The target was a phage transcriptional regulator of the RinA family.

Target sequence: MRSYNDYEKTVYGYLRNYHQFKGQLASLRIEIEGVEEQIRSIGDAKISKYGDAPIGGYDELSEVERAVVRRMKLEGRLPILRENYIRIQTLLRRIDNALQMMGDAHRTILCRKFIDGERWYQVAQATGYSERSCQYLAQEGIRTLAQMMFPEAGGGQRSLDFVFLGGCG

Starting nanobody, numbered sequentially along the chain: QVQLVESGGGLVQAGGSLRLSCAASGSTFSRYDMGWYRQAPGKQRDFLAVITSDGGTSYADSVKGRFTISRDNAKNTAYLQMNSLKVEDTAVYYCAASLESEPFKAYWGQGTQVTVSS

Modelled complex:
């Protein structure tokens, strides 16, 4: 770990948090639909009120005003949630594409060890390499992945505060 | 279309445990990402936990270490094990399902009440 440069540490972190990133995408999909449903529900409630009783008094006006404020807050959240979803999805696709372009041995070792959390003996059994060889190939794989994702021409990319991703396949 | 039914809610004392179940029908359960959410009266619906179709999990900070999401694809069921319950955990708990191929679509259960007393 201390032998990795900043970009290698970043892609290592991406792999270690891979399932967490996919879970966050799933939760964003569900949350966005839930917010859209809550917005629709507030609109429907306002229509129902005109059918039952006239609007009057301070309490009824305050209820309508609170509903409008709540709807506006929800509508303000949607673009933020959608942008977060797209940002994570895009980063996931970049990692997935880079993994797919790697040689089979490197890809298998990175996915099994760092994404799926297998122990080195399990990785060795799956690949046919010794545990020591798997460790060397993993270091090579991390360097290759970092070079694919952060080419030297674009070496100023500093998205280290990103923590979202998915897709080993 | 997937249909979801939660069960296992009820009254429990603070410090206690409860296991919620979310039974799915009407579609291929194993392809769905499954999530648990809760809503207290007058509050927004809060994310709790999600388990992806390939088994990855993610949790809200407020429940890490106390709640565990799991799934059993053979039974078409997702679970939320809730330990060390607090009065603040009192809410209606919802399960939800989504497919990665259908962005911004989700299917919700009707909810199950969990009440935590001191």
């Amino acid at each position: 770990m201390r032998s990795y440069n900043d970009y290698e540490k970043t892609v290592y972190g991406y792999l270690r948090n891979y399932h967490q990133f996919k879970g966050q995408l799933a939760s964003l999909r569900i949350e966005i639909e839930g917010v859209e449903e809550q917005i629709r529900s507030i609109g429907d409630a306002k229509i129902s009120k005109y059918g039952d009783a006239p609007i009057g008094g301070y309490d009824e006006l305050s209820e309508v005003e609170r509903a409008v404020v709540r709807r506006m807050k929800l509508e303000g959240r949607l673009p933020i949630l959608r942008e977060n979803y797209i940002r994570i999805q895009t980063l996931l696709r970049r990692i997935d594409n880079a993994l797919q372009m790697m040689g089979d041995a490197h890809r298998t070792i990175l996915c099994r060890k760092f994404i799926d959390g297998e122990r080195w003996y399990q990785v060795a059994q799956a690949t046919g390499y010794s545990e020591r060889s798997c460790q060397y190939l993993a270091q090579e794989g991390i360097r290759t992945l970092a070079q694919m994702m952060f080419p030297e021409a674009g070496g100023g990319q500093r998205s280290l505060d990103f923590v979202f991703l998915g897709g080993c396949g | 279309q997937v249909q979801l039914v939660e069960s296992g809610g009820g009254l429990v004392q603070a410090g206690g445990s409860l296991r919620l179940s979310c039974a799915a029908s009407g579609s291929t359960f194993s392809r769905y990402d499954m999530g648990w959410y809760r809503q207290a009266p007058g509050k927004q619906r809060d994310f709790l936990a999600v388990i992806t179709s390939d088994g990855g999990t993610s949790y809200a900070d407020s429940v890490k270490g106390r709640f565990t999401i799991s799934r059993d694809n053979a039974k078409n069921t997702a679970y939320l094990q809730m330990n060390s319950l607090k009065v603040e955990d009192t809410a209606v708990y919802y399960c939800a399902a989504s497919l990665e191929s259908e962005p911004f679509k989700a299917y919700w259960g009707q909810g199950t009440q969990v009440t935590v007393s001191s």

All structures here were computed, so every effect on binding is a prediction rather than a measurement.

## Design 1: S98->E/F104->V/A106->K

With S98->E/F104->V/A106->K, the modelled complex seemed far more loosely bound than with the starting nanobody, the first reference. In the original CDR3, S98 hydrogen-bonded to target R29 and touched target I30, F104 lay against target I32 and Y85, and A106 met target I30 and E33. The mutant could not be placed reliably. Adding charges around the hydrophobic I30 may have been costly, though the three effects could not be separated.

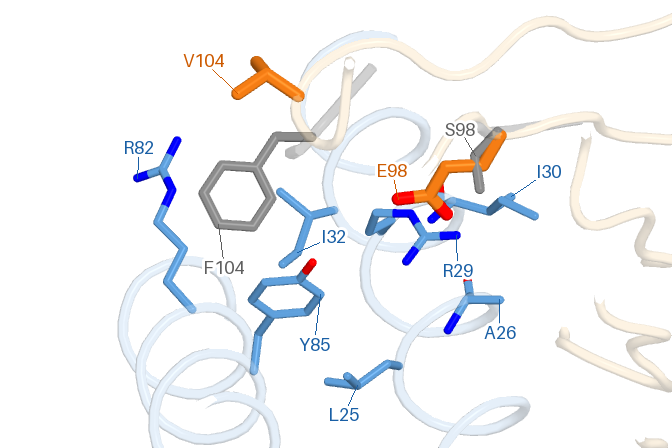
F104->V and S98->E laid onto the reference pose near target R29, I30, I32 and Y85, with old side chains gray, new ones orange and target residues blue. Here and below, any dashes link polar atoms that lie close in one sampled model; the text counts only contacts that most of the models share.

## Design 2: A97->R/E100->D

Under A97->R/E100->D, predicted binding was worse. Both CDR3 residues had been marginal contacts, A97 grazing target I30 and E100 grazing target K22 and R29. No dependable pose emerged for the mutant, and those faint contacts did not explain the loss.

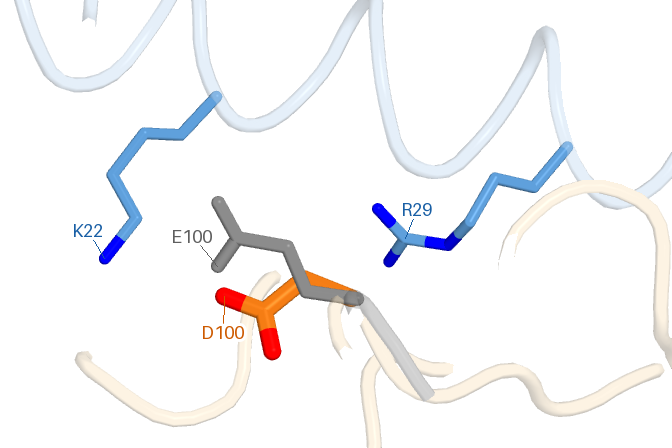
E100->D beside target K22 and R29.

## Design 3: D54->G

The nanobody carrying D54->G was predicted to bind about as well as the reference. D54 in CDR2 had formed a salt bridge with target K22, whereas glycine made no lasting contact. That bridge apparently contributed little, as is common for charge pairs exposed to water. The starting nanobody remained the reference.

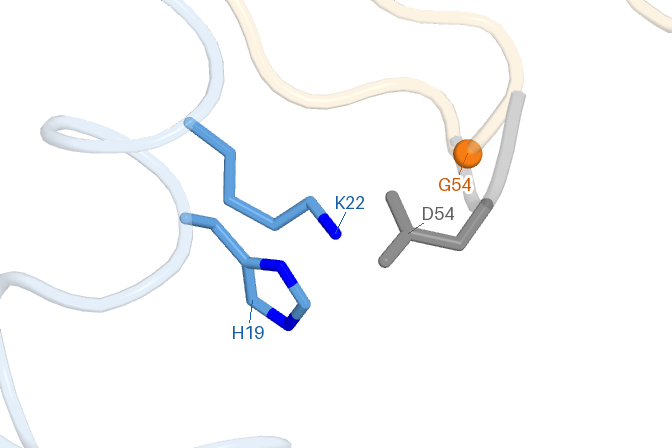
D54->G beside target H19 and K22.

## Design 4: G56->N/S58->L/L99->P

As far as predicted binding went, G56->N/S58->L/L99->P was highly beneficial, and this design became the reference. In CDR2, G56 had hardly reached target H19, but asparagine rested against it and formed a hydrogen bond. L58 kept the serine's contact with target G23 and extended to target Q24. A glycine leaves open space on a helix surface, which a leucine can cover.

In CDR3, P99 only brushed target R29, where L99 had made a backbone hydrogen bond. Binder T52 also lost its packing against target K22. The added CDR2 contacts plausibly outweighed these losses, but none of the mutations was tested alone.

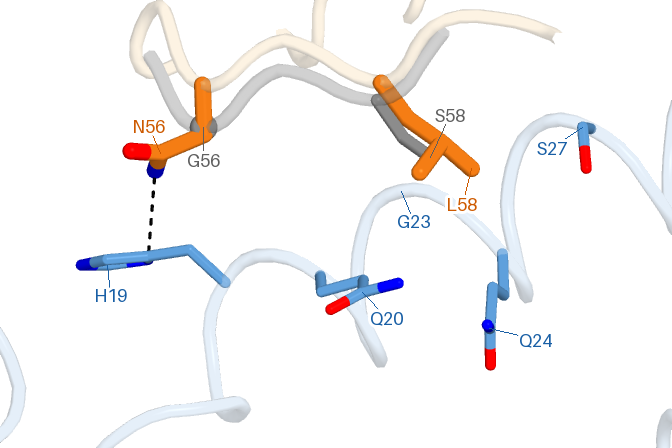
S58->L and G56->N with target H19, Q20, G23, Q24 and S27.

## Design 5: G35->T

With G35->T, the computed complex seemed much more loosely bound than the new reference. G35 in CDR1 had sat just within reach of target I30, and the threonine version had no trustworthy pose. The absence of a side chain here probably left room for I30, which a branched threonine would crowd.

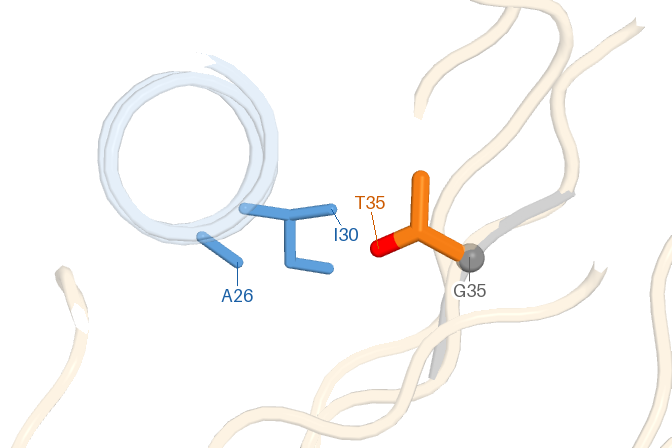
G35->T laid onto the reference pose, with target A26 and I30.

## Design 6: S98->T

Under S98->T, binding was expected to be worse. Threonine preserved this CDR3 position's hydrogen bond to target R29 and its contact with target I30, and even added packing against R29. The contacts therefore did not account for the decline, although the extra methyl group may have fitted awkwardly.

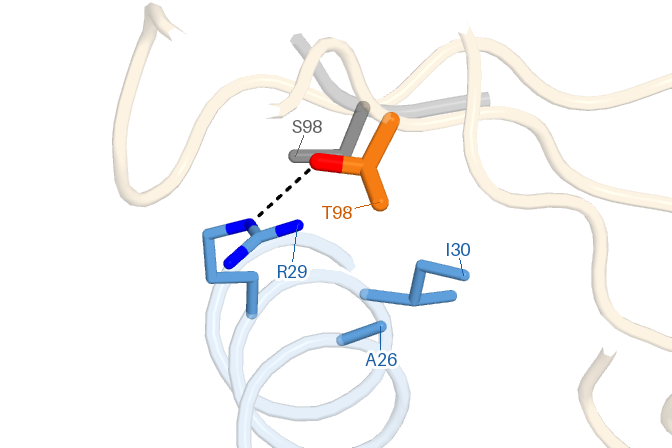
S98->T with target A26, R29 and I30.

## Design 7: T52->D

The nanobody with T52->D was predicted to bind far more loosely. T52 in CDR2 had only skimmed target K22 and G23, and with aspartate the binder's position became uncertain. A nearby lysine does not guarantee a salt bridge, and the carboxylate may have lost access to water without gaining a well-placed partner.

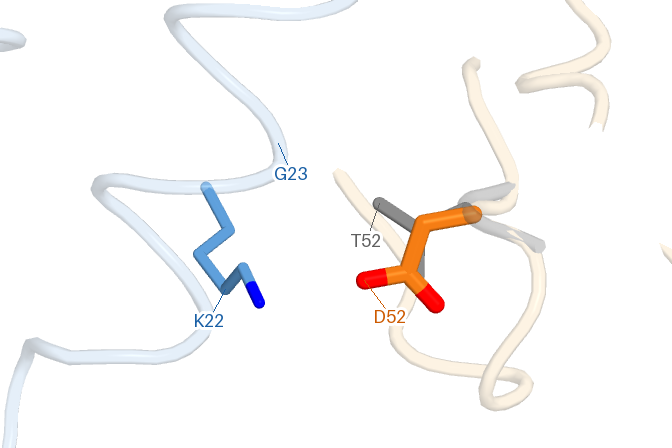
T52->D laid onto the reference pose, with target K22 and G23.

## Design 8: T52->G/A96->L/A106->N

For modelled binding, T52->G/A96->L/A106->N was strongly detrimental. While T52 was peripheral, both CDR3 alanines had pressed against target I30, with A106 also meeting target E33. The mutant found no convincing pose. Larger side chains may have left too little space for I30, though a more flexible CDR2 could also have contributed.

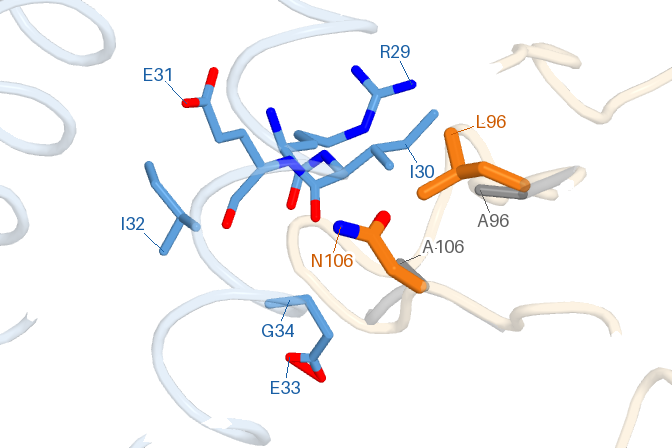
A106->N and A96->L laid onto the reference pose, with target residues R29 through G34.

## Design 9: D33->A/F104->L

With D33->A/F104->L, the predicted complex seemed far less tightly bound. D33 in CDR1 had touched target A26 and formed a salt bridge with target R29, while F104 leaned on target Y85. The new contacts could not be assigned with confidence. Alanine cannot pair with arginine's charge, which offered a likely explanation, but the leucine's share was unknown.

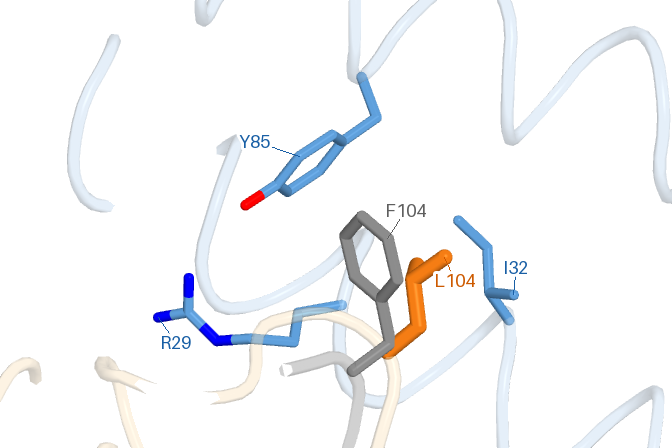
F104->L with target R29, I32 and Y85.

## Design 10: E100->W/K105->R

Under E100->W/K105->R, computed binding was much worse. In this reference's CDR3, E100 formed a salt bridge with target K22, and K105 lightly touched target E33. The mutant's pose was unresolved. Trading a charge partner for a bulky aromatic ring was the more drastic change, although either mutation could have hurt.

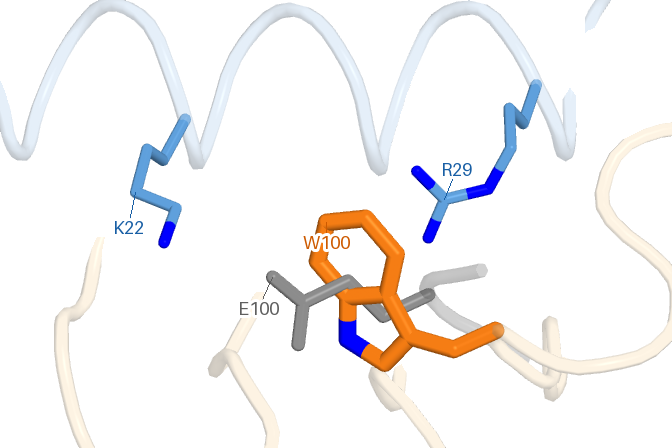
E100->W laid onto the reference pose, with target K22 and R29.

## Design 11: N56->H/S98->Y

Carrying N56->H/S98->Y, the nanobody was predicted to bind more loosely. Histidine kept the asparagine's hydrogen bond and packing with target H19. Tyrosine lay against target R29 but lacked the serine's hydrogen bond to it and contact with target I30.

The pose also shifted. Binder D33 left target A26, and framework Y37 exchanged its contacts with target S27 and I30 for one with target E33. Framework Q44 and R45 reached target E37. The large tyrosine may have pushed the binder out of its seat, and the new contacts apparently did not compensate.

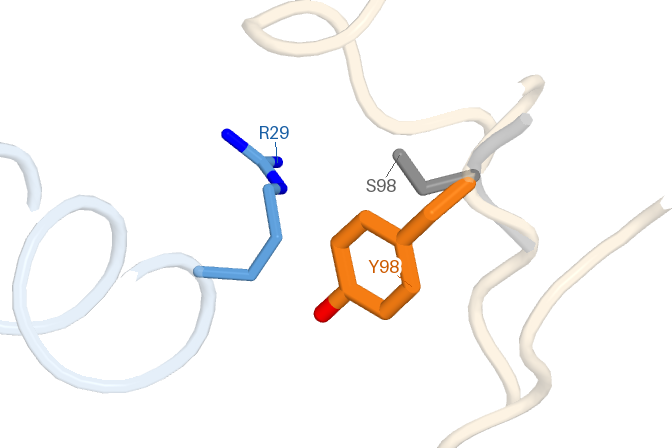
S98->Y beside target R29, with the old binder laid onto the new pose.

## Design 12: N56->L/F104->S/A106->N

In terms of predicted binding, N56->L/F104->S/A106->N was very detrimental, and no reliable pose was found. Leucine could not reproduce N56's side-chain hydrogen bond to target H19, and serine offered target Y85 little of F104's hydrophobic surface. Asparagine added polar bulk where A106 had met target I30 and E33. Any of these could have mattered.

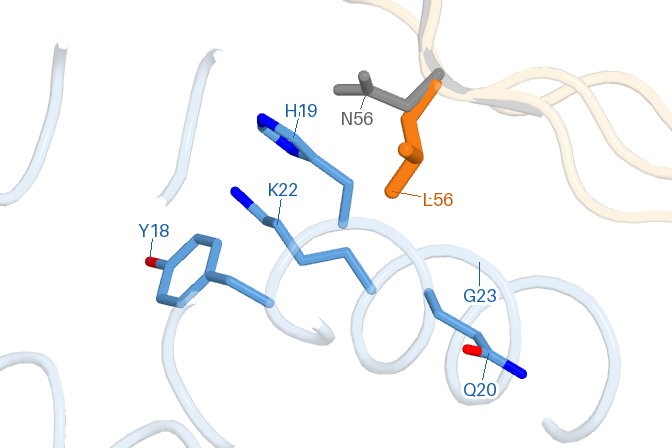
N56->L laid onto the reference pose, with target Y18, H19, Q20, K22 and G23.

## Design 13: R31->K/N56->H

With R31->K/N56->H, the modelled complex seemed more tightly bound, and both mutations entered the reference. Neither arginine nor lysine at CDR1 position 31 held a stable target contact. H56, like N56, hydrogen-bonded to and rested on target H19, while binder S98 gained a backbone hydrogen bond to target R29.

The histidine ring may have suited H19 better, but an indirect effect of K31 could not be excluded. The result also suggested that tyrosine had been the problem in design 11.

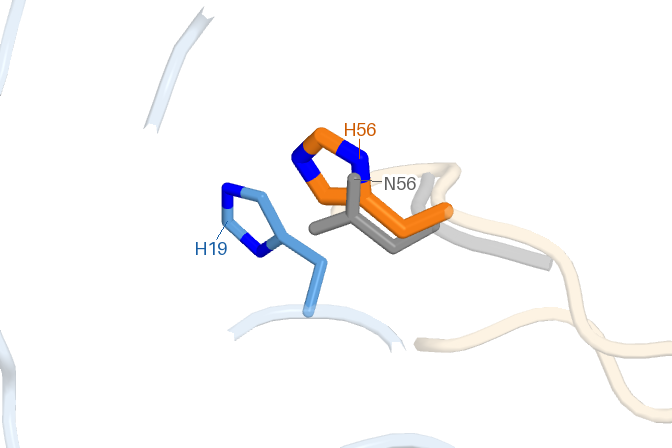
N56->H beside target H19.

## Design 14: F104->I

Under F104->I, predicted binding was better, making this the reference. Isoleucine retained the phenylalanine's contacts with target I32 and Y85 and added one with target R29. Nearby, binder E102 gained a hydrogen bond to target Q89 and a salt bridge with target R93.

A compact, branched hydrophobic residue may have let CDR3 settle more closely against the target. Valine and leucine had appeared here only alongside other mutations, so those poor results had not shown that a ring was required.

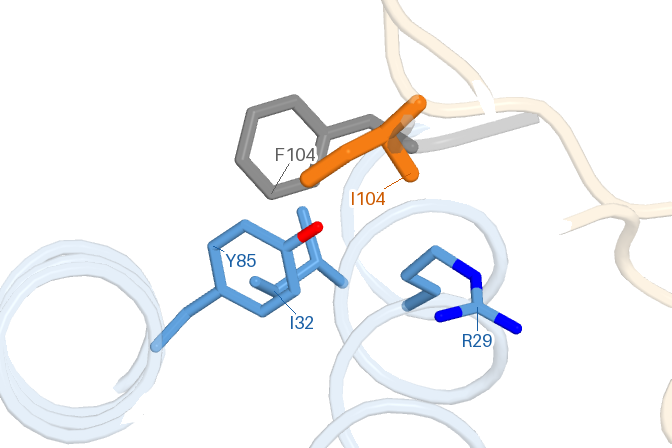
F104->I with target R29, I32 and Y85.

## Design 15: G35->F/E100->S/A106->N

As far as computed binding went, G35->F/E100->S/A106->N was severely detrimental, and the reference stayed unchanged. The mutant could not be positioned with confidence. G35 and A106 had both bordered target I30, so their larger replacements probably crowded it, while serine could not maintain E100's salt bridge with target K22. Every design containing A106->N fared badly, but that mutation was never isolated.

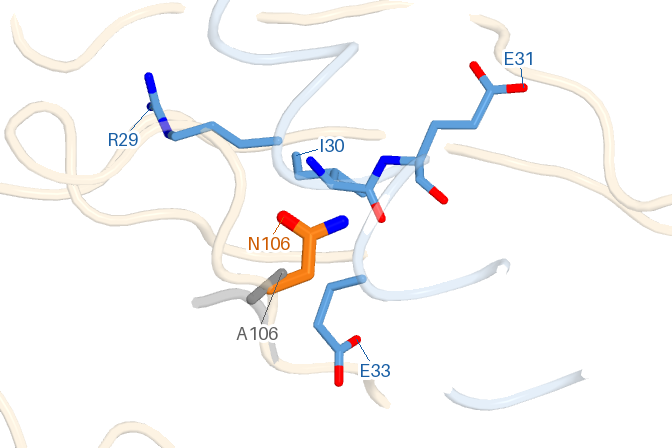
A106->N laid onto the reference pose, with target R29, I30, E31 and E33.

## What the predictions favored

The best overall was design 14, predicted to bind far better than the start. It carried R31->K/G56->H/S58->L/L99->P/F104->I.

Final sequence: QVQLVESGGGLVQAGGSLRLSCAASGSTFSKYDMGWYRQAPGKQRDFLAVITSDGHTLYADSVKGRFTISRDNAKNTAYLQMNSLKVEDTAVYYCAASPESEPIKAYWGQGTQVTVSS

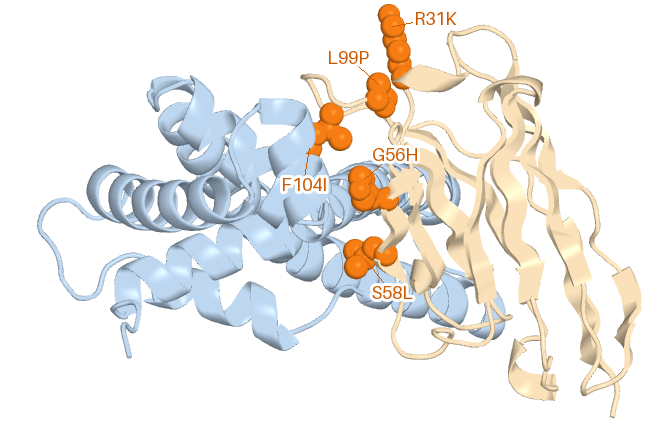
The whole final complex, with the target pale blue, the binder pale orange and side chains that differ from the start shown as orange spheres.

The predictions favored a binder that enclosed target I30 without crowding it. Small residues at binder positions 35, 96, 98 and 106 left room, while the framework aromatics Y37 and W108 lay against I30 and hydrogen-bonded to the target's S27 backbone and E33, respectively. Target R29 was best served by an acidic residue at binder position 33, serine at 98 and the CDR3 backbone.

Around that center, the preferred design offered a hydrogen-bonding histidine at 56 to target H19, and hydrophobic F47, V50 and L58 to the patch formed by target G23, Q24 and S27. Isoleucine at 104 met target I32 and Y85, and glutamates at 100 and 102 paired with target K22 and R93.

Single mutations argued against threonine at binder positions 35 or 98 and aspartate at 52. With less certainty, the combined mutations argued against enlarging the binder's A96 or A106, or removing the charge of its D33 or E100.